Client: The target is a type II toxin-antitoxin system RelE/ParE family toxin from Bacteroidota: MKVKIHPKALATIDAISDFVESKNTKGSGRRYAMRFKATILKLAIPNIDYPVCHHPTLAQFKYSCSHFNDWVIVFKVNQNKELVVYEIIHASLLG

The starting antibody Fv, numbered sequentially along each chain, is: VH: EVQLVQSGAEVKKPGSSVKVSCKASGGSFSSYAISWVRQAPGQGLEWMGGIMFISGATDYAQKFQGRVTITADESTSTAYMELSSLRSEDTAVYYCARGSLSKSTYESWGQGTLVTVSS VL: NFMLTQPHSVSESPGKTVTISCTRSSGSIRSSYLYWYQQRPGSAPTTVIYRYDKRFSGVPDRFSGSIDSSSNSASLTISGLKTEDEADYYCQSFDDSLSSNVFGGGTKLTVL

Consultant: All structures and binding effects here are computed rather than measured.

Client: VH S102 in CDR-H3 makes a backbone hydrogen bond with target G95. Identify the impact of VH S102T on binding strength.

Consultant: Predicted strength is about the same. Threonine keeps that bond and adds packing on target L93, apparently too little to matter here. The start remains the best design so far.

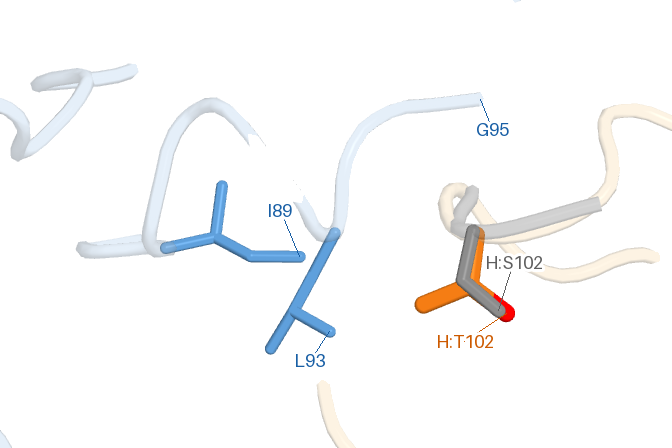
VH S102T near target I89, L93 and G95, with the old side chain gray, the new one orange and target residues blue. In every panel, a dashed line is a polar contact in that particular model; the discussion ignores those that don't recur across predictions.

Client: Consider VH D59Y in CDR-H2, where the aspartate hydrogen-bonds to target Q60 and lies against Q60 and F61. Does it raise, lower or preserve binding?

Consultant: It lowers predicted binding sharply. No reliable bound structure emerges, so I can only infer that the ring is too bulky or the hydrogen bond is missed.

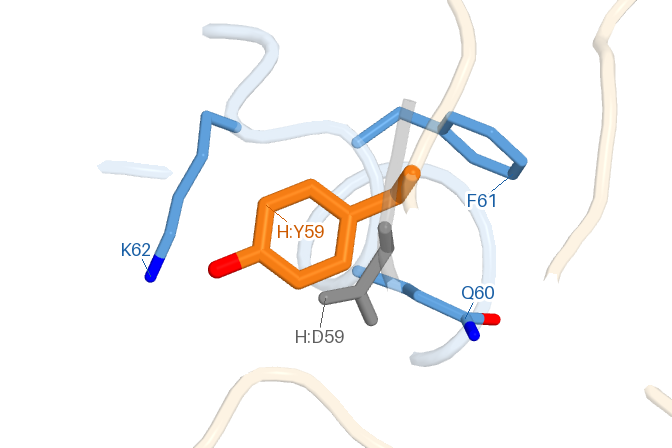
VH D59Y beside target Q60, F61 and K62.

Client: In that loop, VH M52 touches target F61 and Y63, while VH S55 hydrogen-bonds to target Y63 and touches Y86. Would VH M52I + VH S55Q + VH D59T be a step backward?

Consultant: Yes, expected binding worsens greatly. The mutant cannot be placed with confidence, and no single substitution can be blamed.

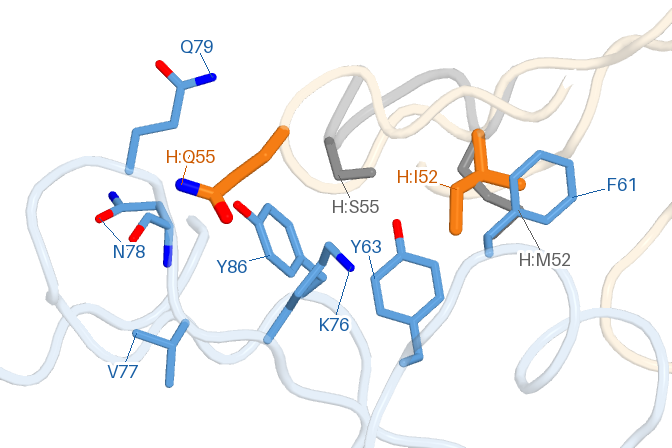
VH M52I and VH S55Q laid onto the earlier pose, near target F61, Y63, K76 and Y86.

Client: VH I54 in CDR-H2 rests on target H6 and Y86. True or false: VH I54Y and the best design so far bind about equally?

Consultant: True, as modelled. Tyrosine leans on target K8 instead, probably an even trade. The isoleucine stays.

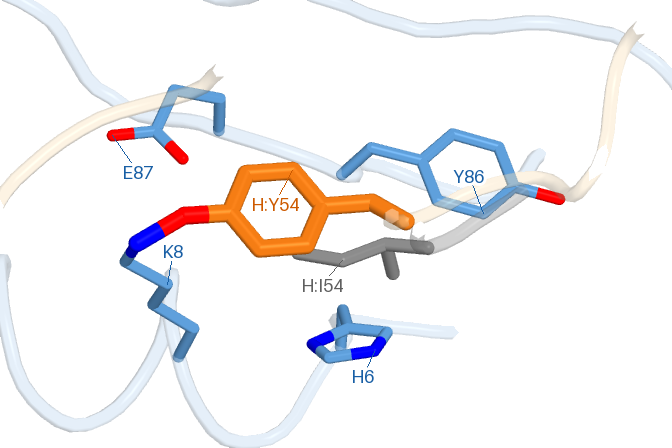
VH I54Y among target H6, K8, Y86 and E87.

Client: Take VH F53V + VH G99Q + VL D96Y, in CDR-H2, CDR-H3 and CDR-L3 respectively. None of the old residues touches the target steadily. Would this tighten or loosen the grip?

Consultant: It is predicted to tighten it greatly, making this the best design so far. VH Q99 hydrogen-bonds to target T57 and Q60. VL Y96 bonds to the backbone of target H54 and packs against H54, P56 and A59. VH V53 still makes no steady contact.

Nearby, VH S104 gains contacts with target P56 and T57, while VH L101 loses its backbone bond to target G95. The longer glutamine and tyrosine probably reach surface that went unused, though this mutant alone cannot divide the credit.

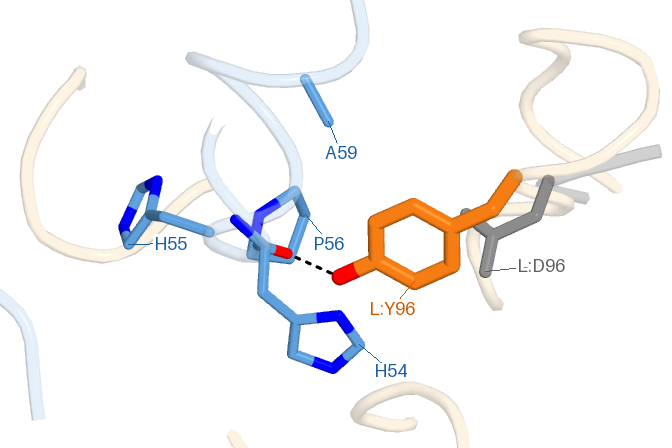
VL D96Y beside target H54, H55, P56 and A59.

Client: On that new design, report the expected outcome of VH A33G + VH A57S + VH D59N. The alanines, in CDR-H1 and CDR-H2, both touch target F61, as does the aspartate that bonds to target Q60.

Consultant: Binding is likely impaired. VH G33 and VH S57 only graze target F61, and VH N59 leaves it, bonding to the backbone of target Q60. Looser packing around the aromatic ring is a plausible cause.

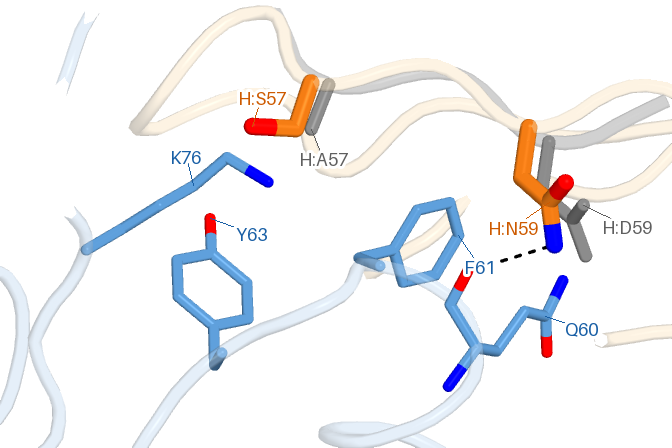
VH D59N and VH A57S near target Q60, F61, Y63 and K76.

Client: What is the impact of VH A57S alone, replacing just that alanine against target F61?

Consultant: Computed binding strength is essentially unaffected. Serine keeps the packing and hydrogen-bonds to target K76, without evident benefit, so alanine stays. The previous loss probably involved the other substitutions or their combination.

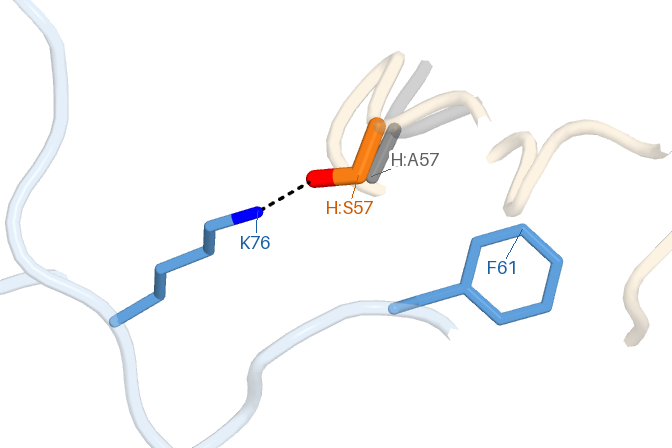
VH A57S with target F61 and K76.

Client: Consider VL Y96S, replacing the tyrosine that lies across target H54, P56 and A59. Does it raise, lower or preserve binding?

Consultant: It lowers modelled binding a great deal. Serine makes no steady contact, and VH S104 loses its packing on target P56 and its bond to the T57 backbone. A hydroxyl on so short a side chain apparently cannot stand in for tyrosine's.

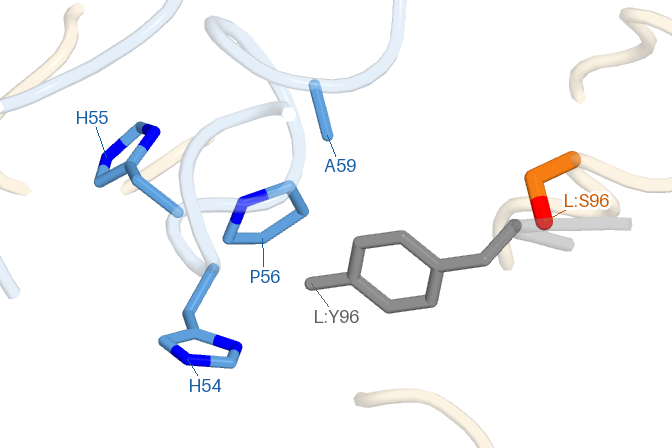
VL Y96S near target H54, H55, P56 and A59.

Client: Would VL Y96G, taking the side chain off that same patch altogether, be a step backward?

Consultant: Yes, a large one in the predictions. Glycine has no lasting contact, and VH S104 suffers the same losses. Both replacements suggest that the tyrosine supplies packing of its own and helps seat CDR-H3.

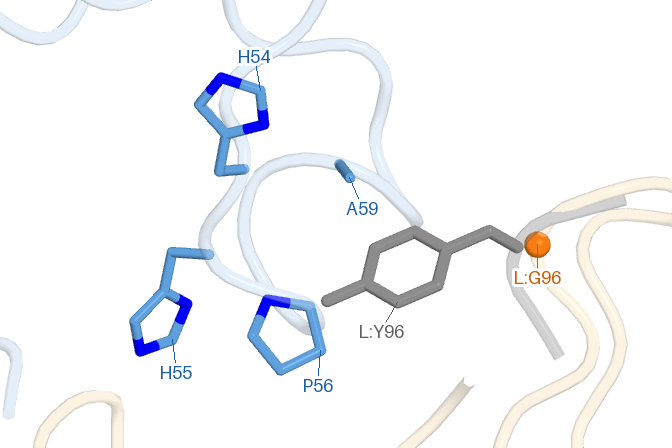
VL Y96G near target H54, H55, P56 and A59.

Client: VH D59 still bonds to target Q60 and touches F61. My claim is that on this background, VH D59Y binds about as well as the best design so far. True or false?

Consultant: False; it is predicted to bind far worse, again without a dependable pose. The contacts gained elsewhere do not seem to make tyrosine tolerable here.

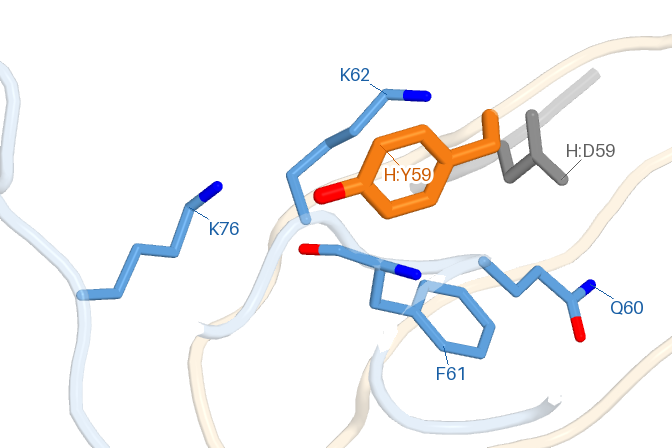
VH D59Y laid onto the earlier pose, near target Q60, F61, K62 and K76.

Client: Would VH D59K, reversing the charge beside target Q60 and F61, tighten or loosen the grip?

Consultant: Loosen it, by the predictions. Lysine packs against both residues but lacks the hydrogen bond, and VL S99 loses its bond to the target Q60 backbone. A flexible chain may fit more easily than a tyrosine ring, but the site appears to prefer aspartate's short, hydrogen-bond-accepting side chain.

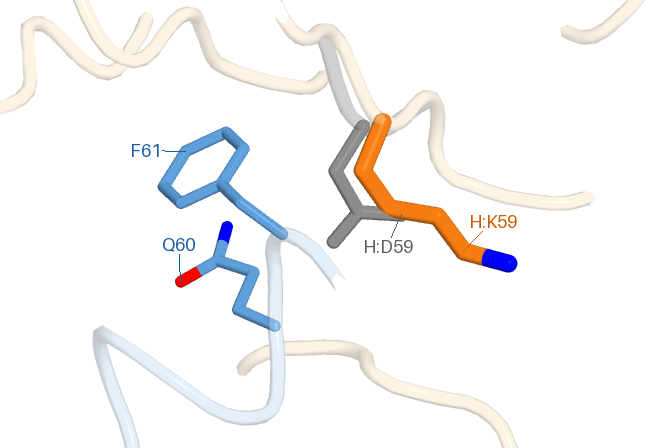
VH D59K beside target Q60 and F61.

Client: Report the expected outcome of VH S55I + VH L101S + VL F94Q. The serine contacts target Y63 and Y86. The CDR-H3 leucine touches target T57, L58, E87 and I89, with its backbone bonded to H55. The CDR-L3 phenylalanine meets target P56, A59 and Q60.

Consultant: Likely severely impaired, with no trustworthy bound structure. Making two hydrophobic contact residues polar while removing a hydrogen-bonding hydroxyl could explain it, but the effects cannot be separated.

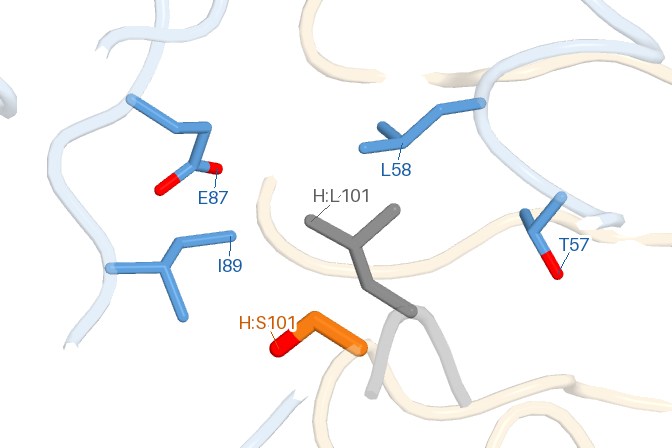
VH L101S laid onto the earlier pose, among target T57, L58, E87 and I89.

Client: VH S102 now touches target L93, and its backbone bonds to target H55. Identify the impact of VH S102T in this setting.

Consultant: Predicted binding strength increases, and this becomes the best design so far. Threonine keeps both contacts and also reaches target L94, although hydrogen bonds from VH L101 to target H55 and from VL R51 to target L94 disappear. The extra methyl group probably suits these leucines. The same substitution was neutral in the starting design, so its value seems to depend on how the loop sits.

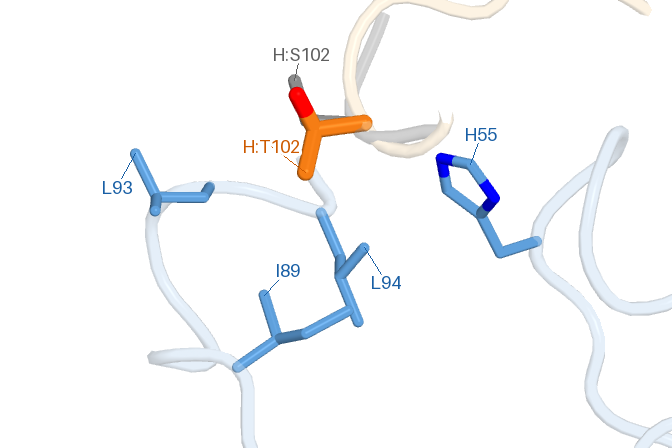
VH S102T with target H55, I89, L93 and L94.

Client: Consider VH S55D, where serine hydrogen-bonds to target Y63 and packs against Y63 and Y86. Does it raise, lower or preserve binding?

Consultant: It raises computed binding and is carried forward. Aspartate keeps those contacts and adds a salt bridge to target K76, while VH I54 loses a contact with target K8. The likely advantage is a complementary charge on a side chain small enough to fit.

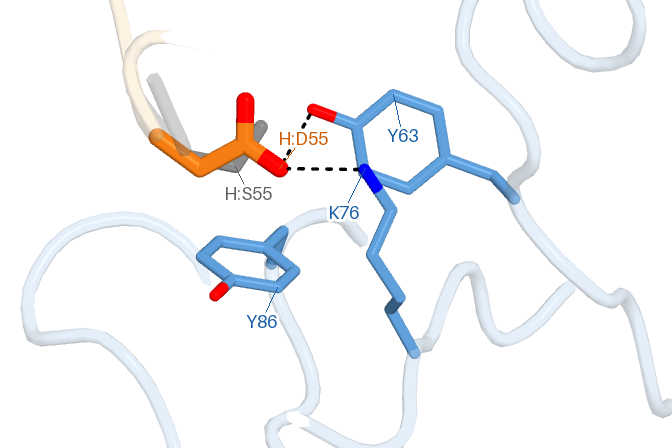
VH S55D beside target Y63, K76 and Y86.

Client: Would VH S31G + VH T102F + VL F94R be a step backward? The CDR-H1 serine bonds to target K8, the threonine now packs against target I89, L93 and L94, and the phenylalanine against target P56 and Q60.

Consultant: Yes, predicted binding is far worse. VH G31 merely brushes target K8, VH F102 loses target L94 and the backbone bond to H55, and VL R94 loses target P56. Each site gives something up, so the damage may be shared.

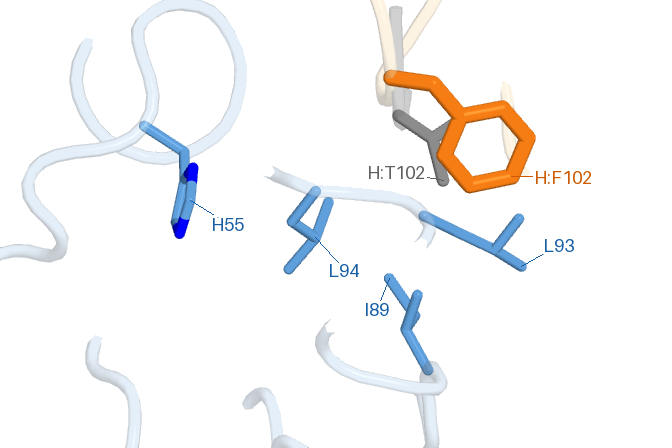
VH T102F near target H55, I89, L93 and L94.

Client: VH M52L + VH Q99G + VL Y96N replaces the methionine on target F61 and Y63, the glutamine bonded to target T57 and Q60, and the tyrosine on target H54, P56 and A59. True or false: it binds about as well as the best design so far?

Consultant: False; expected binding is much weaker, and the pose is uncertain. That fits the earlier losses on replacing VL Y96, though the other substitutions may contribute.

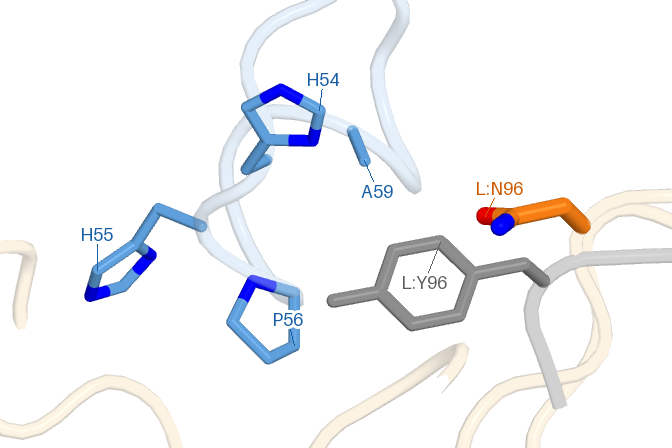
VL Y96N beside target H54, H55, P56 and A59.

Client: Would VH I54W + VH D55W + VH D59T tighten or loosen the grip? In order, the old residues contact target H6 and Y86; Y63, K76 and Y86; and Q60 and F61.

Consultant: Loosen it greatly, as modelled. VH W54 only skims target K8. VH W55 packs broadly, including on target L58 and V74, but loses the salt bridge and hydrogen bond. VH T59 bonds to the target Q60 backbone and still touches F61. CDR-H3 also loses contacts with target T57, E87 and I89, so the added bulk may shift the antibody.

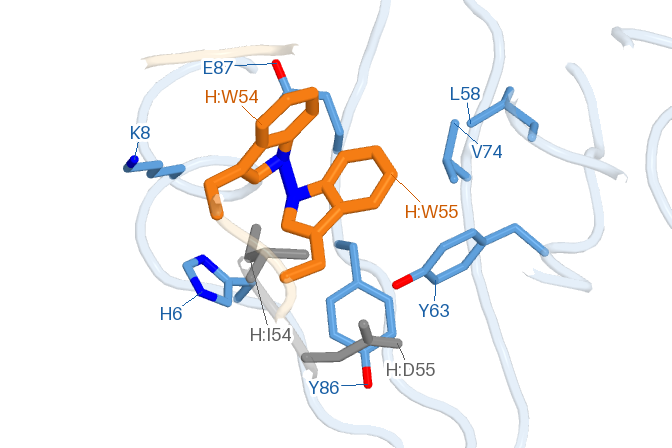
VH D55W and VH I54W near target H6, K8, L58, Y63, V74 and Y86.

Client: VH G50 in CDR-H2 hardly reaches target F61. Report the expected outcome of VH G50M.

Consultant: Likely heavily impaired. Methionine does pack against target F61, and VH D59 gains a salt bridge to target K62. However, VH D59 loses its bond to target Q60, VH A57 comes off target F61, and VH D55 stops packing against target Y63. Filling this space probably displaces the neighbors.

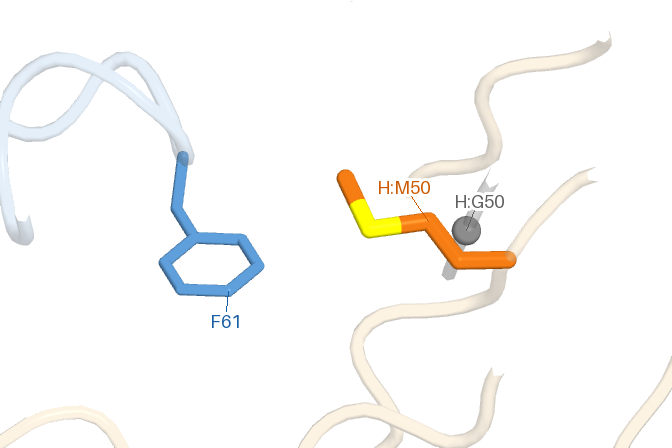
VH G50M beside target F61.

Client: Which design ranks best overall?

Consultant: The one carrying VH F53V + VH S55D + VH G99Q + VH S102T + VL D96Y. It is predicted to bind far better than the start, with a confidently modelled interface: VH: EVQLVQSGAEVKKPGSSVKVSCKASGGSFSSYAISWVRQAPGQGLEWMGGIMVIDGATDYAQKFQGRVTITADESTSTAYMELSSLRSEDTAVYYCARQSLTKSTYESWGQGTLVTVSS VL: NFMLTQPHSVSESPGKTVTISCTRSSGSIRSSYLYWYQQRPGSAPTTVIYRYDKRFSGVPDRFSGSIDSSSNSASLTISGLKTEDEADYYCQSFDYSLSSNVFGGGTKLTVL

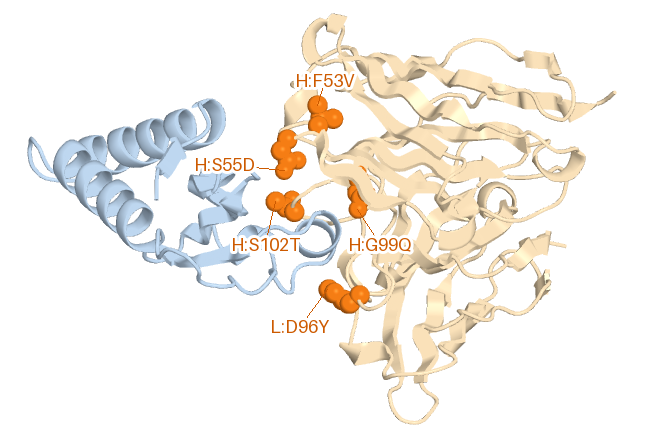
The whole final complex, with the target pale blue, the binder pale orange and side chains that differ from the start as orange spheres.

Client: What does this target want from a binder?

Consultant: The predictions most clearly favor tyrosine at VL 96 over target H54, P56 and A59, and aspartate at VH 59 against target Q60 and F61. They also favor aspartate at VH 55 to pair with target K76 and, with the surrounding contacts in place, threonine at VH 102 against target L93 and L94.

VH Q99 supplies hydrogen bonds to target T57 and Q60, and VH M52, VH L101 and VL F94 supply hydrophobic packing, though the evidence for these comes only from combined substitutions. Tyrosine at VH 54 and serine at VH 57 are tolerated.

The predictions argue against small residues at VL 96, tyrosine or lysine at VH 59, and bulk at VH 50. Extra packing appears worthwhile only when it leaves the fit around target Q60, F61 and Y63 intact.